Scientist: The target is a putative cyclase from Anaerofustis, possibly a single domain of it: MNIIDLTHAIETDMRVYPGDPEVKVENALIHSKDHCHVDKLIMGTHTGTHIDAPFHFSKSGNNVSDYGVDRFIGRGAVIDVSYKKNNEVIFIDDLEPFGEAILKSDFAVIRTGYDKYINNEEYISHPYLSKEASIYLKDMGIRLVGIDAYSVDSTYNNDNFDAHDILLSNDILIAENLSNLDKLDLYKNYIFHFVPLKIKNGDGSPIRAYAIEV

The starting design is a 94-residue minibinder: SARAELRKVQRKIYKAIFKIAPDNRRVRKAIYAVLIEARSEFLEALRKGYSEKEVFRVYFESAKRRLRELAKKANPEDRRKYEKIIEVLEELER

Folding the sequences together gives this model.
Amino acid sequence: MNIIDLTHAIETDMRVYPGDPEVKVENALIHSKDHCHVDKLIMGTHTGTHIDAPFHFSKSGNNVSDYGVDRFIGRGAVIDVSYKKNNEVIFIDDLEPFGEAILKSDFAVIRTGYDKYINNEEYISHPYLSKEASIYLKDMGIRLVGIDAYSVDSTYNNDNFDAHDILLSNDILIAENLSNLDKLDLYKNYIFHFVPLKIKNGDGSPIRAYAIEV
Amino acid sequence: SARAELRKVQRKIYKAIFKIAPDNRRVRKAIYAVLIEARSEFLEALRKGYSEKEVFRVYFESAKRRLRELAKKANPEDRRKYEKIIEVLEELER
């Protein structure tokens, strides 16, 4: 069984989406004093590799605790757009080569290759979905969209949030800050696991994201 | 390349789909399926060594044939939308 970890590590002062809560991992108990180690985590619900629930963008939207766990596990089509450059838009014609795989899948997993920039300023300039590309994925029956970037929308120019609006208002989940998508083989099949912490009324949650080769 | 040129053509087709059927998911999804199949035939023709001109002929003829089949079975409103997409395809062929 081949399992690929798609998750960035969480650590104190890691990069966060601009304006989001900062991250602290602090000792509460330590081996030398307390005979055990326990840390306190202080972080936003959209820290690191995470999932967005509809509540993130809609007062009436479902939160992470409203779903059965099976909602976060599914067959995914890997969509390679790693040829995209800074701030380039992902259009429907970029998705269409993967249309047969998308039709057969629960999830669309967008590979930009921008996870390599996680620790530098170029990360904000990731490629992002057009409004029409978001509608295309909705039309095709996709139930979760994953990406190895800050967002499915532009982070550099945040004048609108068309992809979030379209996806989340239609009960389509979003997984962001994925990593290691370059380790996935486009000619193989994967079951993706994007299971959140069961945070009551949660607008989102950090996840341990991974793919299992079928 | 032929594939790069197809993507330019498809961008125009998808733009037209959203203009012609902005609130009809059924029609949009049916057209997506048509275009996916037409692309499959395009790629097969390209693999067989057909010229760039001929692979595009294969693409457009496959797409138009499949749209005409959809139009024959559709209610009058949907039929008009399929026919408008056929017109877009004919314009792009020129």

How does it sit on the target?

Colleague: All the structures and binding effects here are computed rather than measured. Two binder helices lie against a largely helical, acidic surface. On helix 1, R7 and R11 form salt bridges in the target's D93 and D94 patch, and Q10 hydrogen-bonds to target E96. Binder Y14 and F18 both rest against target I92.

On helix 2, R25, R28 and Y32 gather around target D139. Binder I36 lies over target G99 and E100, and binder R39 pairs with target E96.

Scientist: Is the V34A variant a stronger binder?

Colleague: No, it's predicted to bind about as well. Neither valine nor alanine at this helix 2 position keeps in contact with the target. A few charge interactions drop out elsewhere, both attractive and repulsive, with no apparent net effect. The starting design remains the running best.

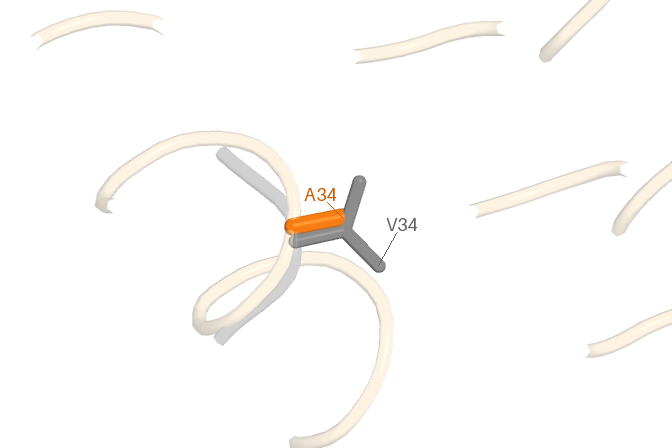
V34A, with the old side chain gray and the new one orange; target residues, otherwise blue, are too distant to appear. In every panel, a dashed line is a polar contact in that particular model; the text goes by what most predictions agree on, which may be fewer bonds.

Scientist: Is R11E expected to raise or lower affinity?

Colleague: It's expected to lower it. The arginine on helix 1 lies against target F91 and forms a salt bridge with target D93, while glutamate makes no lasting contact. A negative charge probably suits this acidic patch poorly.

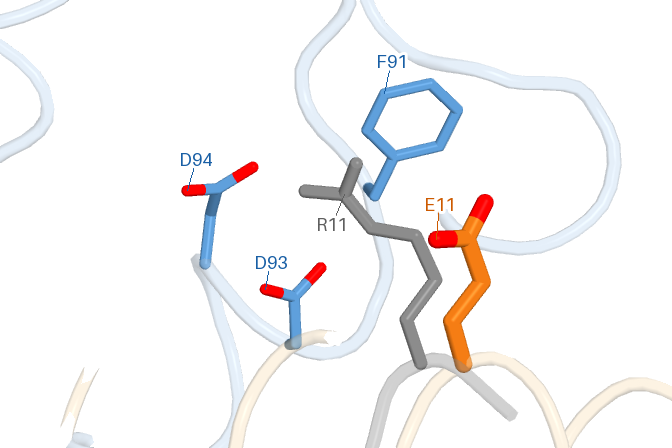
R11E beside target F91, D93 and D94.

Scientist: Should I prioritize R11K when choosing which binders to make?

Colleague: No, predicted binding falls. Lysine keeps the positive charge, yet only grazes target F91 and D93 and loses the salt bridge. That suggests the position needs arginine's reach and broad, flat guanidinium group as well as its charge. R11 stays.

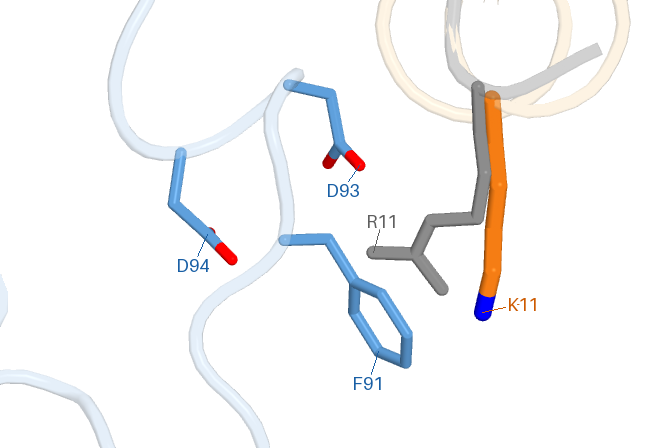
R11K beside target F91, D93 and D94.

Scientist: Does I36V make a stronger binder?

Colleague: No, it's predicted to be much weaker. Isoleucine on helix 2 covers target G99 and E100, and its backbone hydrogen-bonds to target E96. Valine is just one carbon smaller, but this candidate has no reliable placement on the target. Glycine has no side chain, so the binder may need to supply the bulk that fills the space over G99.

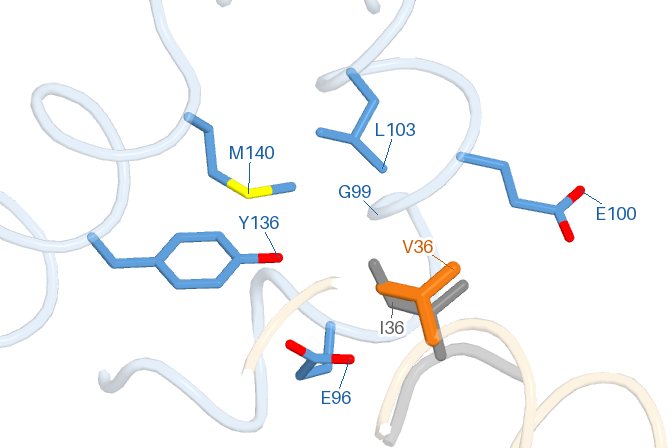
I36V among target E96, G99, E100 and L103.

Scientist: Would you expect F18G to enhance affinity or reduce it?

Colleague: I'd expect a sharp reduction. The ring on helix 1 sits against target I92, E132 and I135, and with glycine the bound arrangement becomes uncertain. Losing that largely hydrophobic contact is a likely cause, though glycine may also loosen the helix.

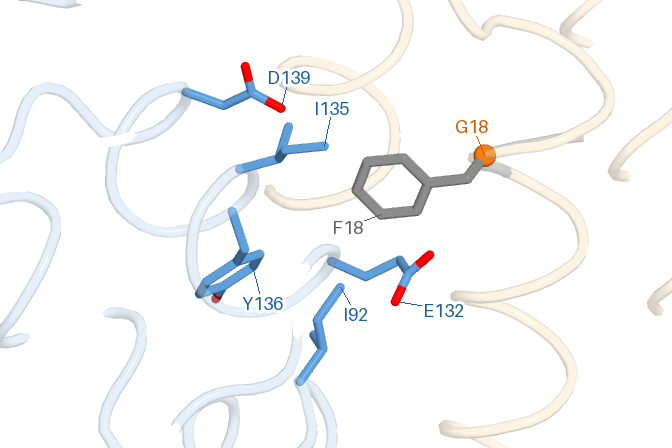
F18G laid onto the earlier design's pose, with target I92, E132 and I135.

Scientist: Does R28E deserve priority?

Colleague: No, computed binding drops steeply. R28 on helix 2 forms a salt bridge with target D139, despite the nearby positive charge of target K138. Glutamate might seem a partner for that lysine, but no dependable complex emerges. I infer that pairing with D139 matters more, and that an acid here is repelled by it.

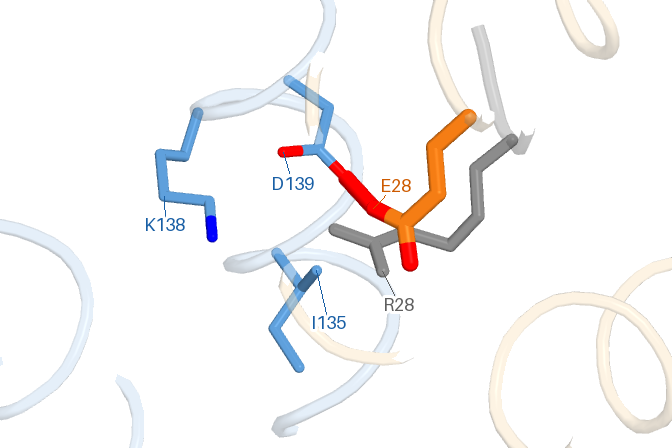
R28E near target I135, K138 and D139.

Scientist: Is the K29N candidate a tighter binder?

Colleague: No, it's modelled as far weaker, with no clear way to sit on the target. K29 on helix 2 only brushes target L103 and D139, so its contacts don't explain such a loss. Removing a positive charge near an acidic surface could matter, as could asparagine's poor fit in helices.

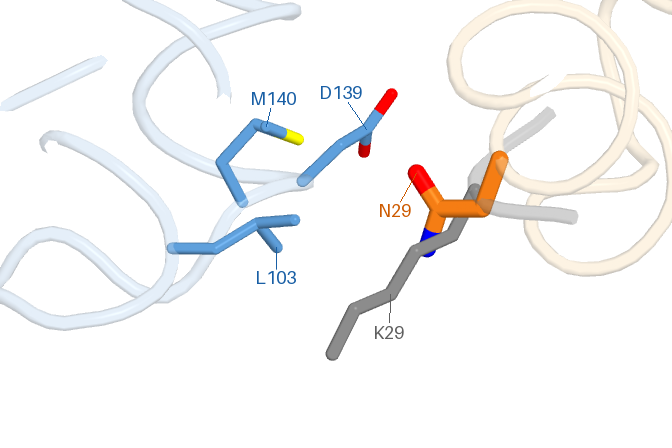
K29N near target L103, D139 and M140.

Scientist: Which way is I36T expected to move affinity?

Colleague: Strongly downward in the prediction. Threonine is about valine's size and adds a hydroxyl where isoleucine covered target G99 and E100. This candidate can't be placed with confidence either. Both smaller replacements fare badly, which suggests that isoleucine's full nonpolar bulk matters. The starting design is still the running best.

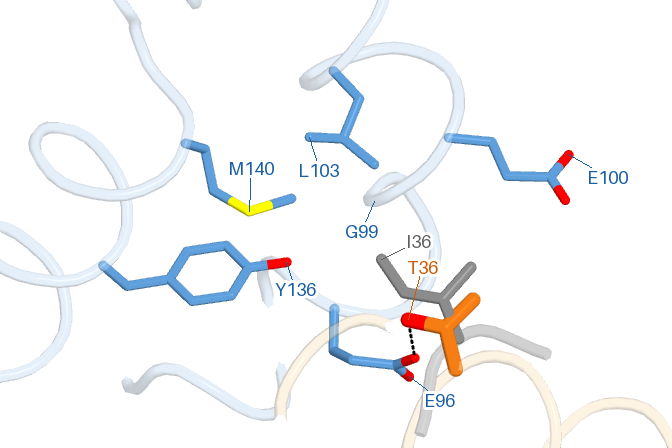
I36T among target E96, G99, E100 and L103.

Scientist: Should Q10L go on my list to make?

Colleague: Yes, predicted binding rises. Glutamine on helix 1 hydrogen-bonds to target E96, whereas leucine nestles against that residue. Glutamate has nonpolar carbons beneath its charged tip, and leucine may suit those while also favoring the helix. The gain comes even though binder I36 loses its backbone hydrogen bond and binder R11 sits less closely on target D93. This candidate becomes the running best.

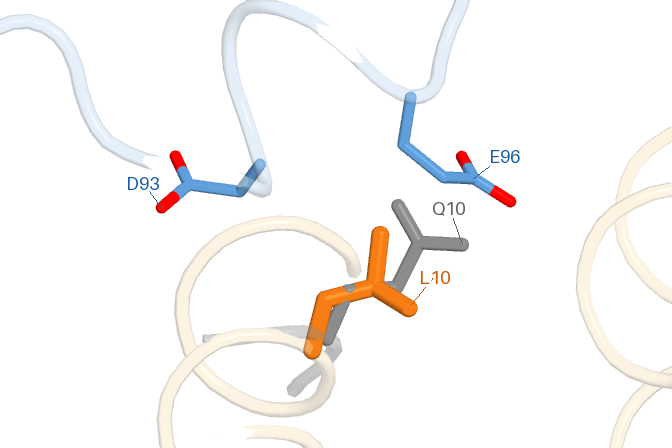
Q10L beside target D93 and E96.

Scientist: On that background, does L35E strengthen binding?

Colleague: No, it's predicted to weaken it greatly. L35 on helix 2 makes only glancing contact with target E96, and the glutamate variant has no trustworthy bound position. Placing one acid near another could cause repulsion, or the leucine may help hold the binder's own helices together. L35 stays.

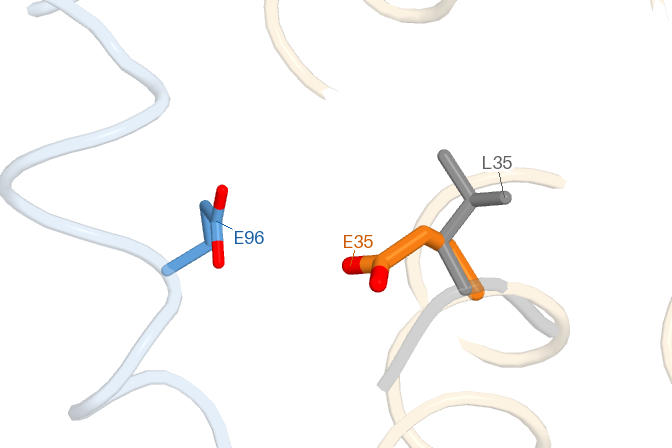
L35E near target E96.

Scientist: Is Y14F expected to be affinity-enhancing or affinity-reducing?

Colleague: It's expected to be enhancing. Both rings on helix 1 contact target I92, E96 and Y136, so tyrosine's hydroxyl appears dispensable and may be costly to bury. Elsewhere, binder R11 regains close contact with target D93, and binder R39 settles against target E96. The running best now carries Q10L and Y14F.

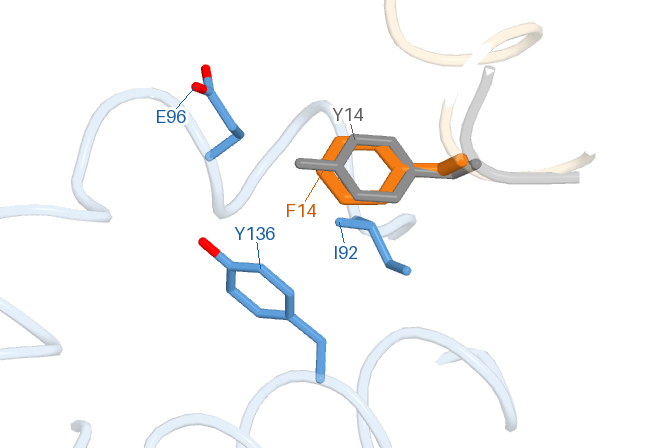
Y14F among target I92, E96 and Y136.

Scientist: Should I give L10R priority?

Colleague: No, modelled binding falls a long way. Arginine still lies against target E96 and even adds a salt bridge to it. However, binder R25 loses a salt bridge to target D139, and binder R11 and R39 lose their close packing against target D93 and E96, respectively. Perhaps the new arginine disturbs an arrangement in which R39 already pairs with E96. An added salt bridge has to be weighed against what shifts around it. L10 stays.

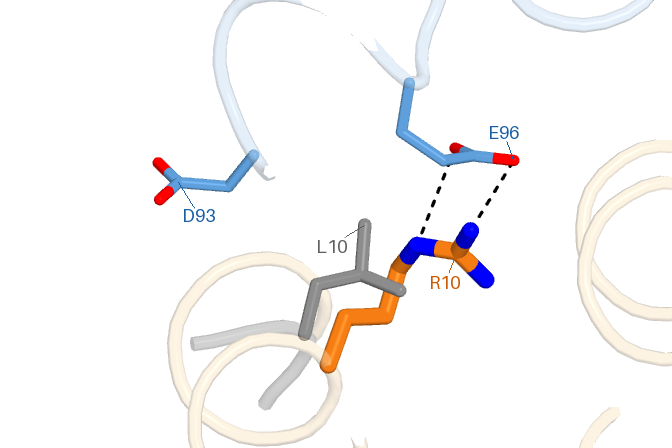
L10R beside target D93 and E96.

Scientist: Is the R7K variant a stronger binder?

Colleague: Yes, it's predicted to be stronger. Going into this change, R7 on helix 1 forms salt bridges with target D93 and D94. Lysine keeps only the D94 bridge, but lies against both aspartates and hydrogen-bonds to target Y83. Its slimmer tip may fit this junction of loop and helix better, although the same swap is unfavorable at binder position 11. K7 joins the running best.

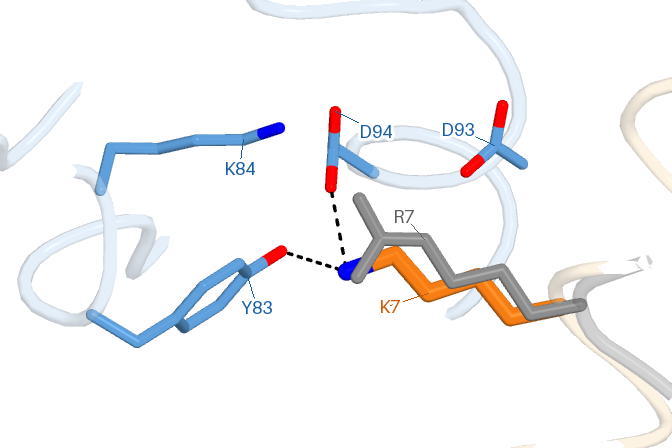
R7K among target Y83, K84, D93 and D94.

Scientist: Would R25A be expected to help or hurt affinity?

Colleague: It's expected to help. R25 on helix 2 presses against target D139, forming a salt bridge and a hydrogen bond to its backbone, while alanine hardly reaches it. Those lost contacts don't explain a gain. Possibly alanine steadies the helix, or eases crowding where binder R28 and Y32 already engage D139. A25 is carried forward.

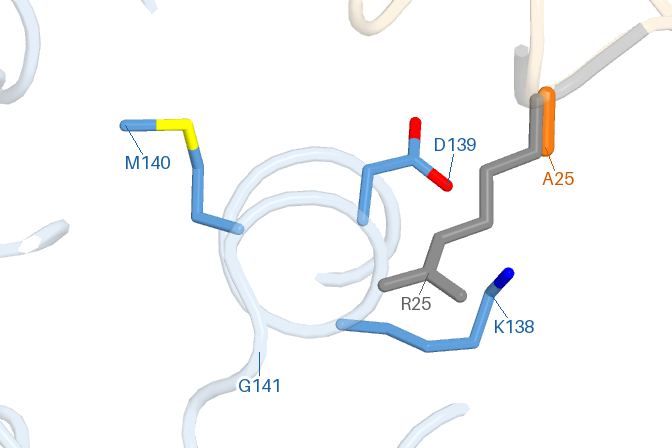
R25A near target K138, D139, M140 and G141.

Scientist: Is F14M one to prioritize?

Colleague: No, predicted binding declines. Methionine keeps the contact with target I92 but loses those with target E96 and Y136, and binder K7 sits less closely on target D94. A flexible chain apparently can't cover this patch as either aromatic ring does. F14 stays.

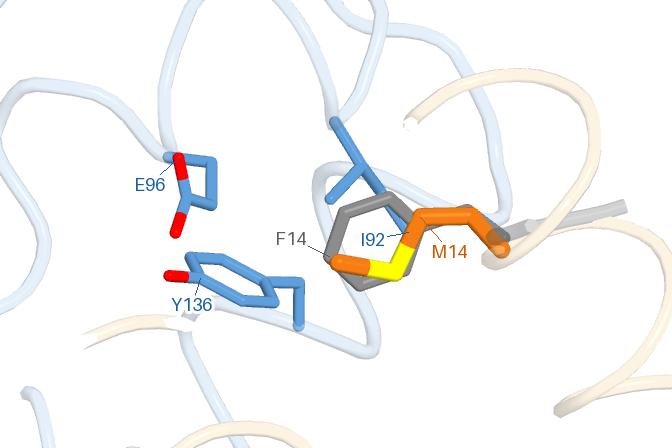
F14M among target I92, E96 and Y136.

Scientist: Which design comes out best overall?

Colleague: The one combining R7K, Q10L, Y14F and R25A: SARAELKKVLRKIFKAIFKIAPDNARVRKAIYAVLIEARSEFLEALRKGYSEKEVFRVYFESAKRRLRELAKKANPEDRRKYEKIIEVLEELER

It's predicted to bind far better than the starting design, and its interface is modelled with confidence.

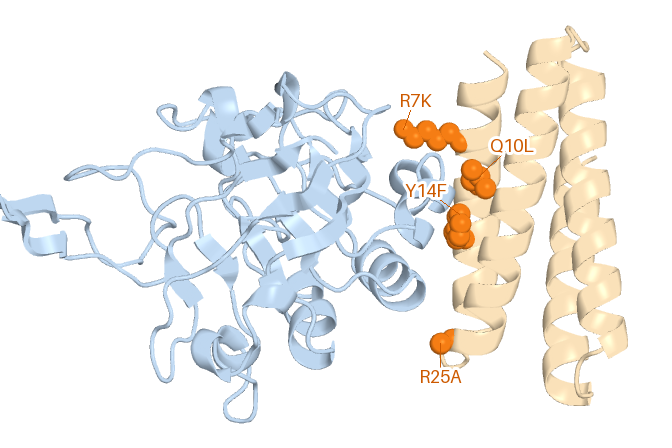
The whole final complex, with the target pale blue, the binder pale orange and the side chains changed by R7K, Q10L, Y14F and R25A as orange spheres.

Scientist: So what does this target want from a binder?

Colleague: The predictions favor nonpolar contacts flanked by well-placed positive charges. On helix 1, that means phenylalanines at 14 and 18 around target I92, leucine at 10 against target E96, lysine at 7 for target D94, and arginine at 11 for target F91 and D93.

On helix 2, they favor isoleucine at 36 over target G99, E100 and L103, arginine at 28 and lysine at 29 by target D139, and a small alanine at 25. Binder Y32 contacts target Y136, D139 and M140, and binder R39 pairs with target E96, though no candidate tests either position.

They argue against acids at binder positions 11, 28 and 35, smaller side chains at 36, asparagine at 29, and removing the rings at 14 or 18. Even on this acidic surface, positive charge has to fit its position, so they also advise against lysine at 11 and arginine at 10.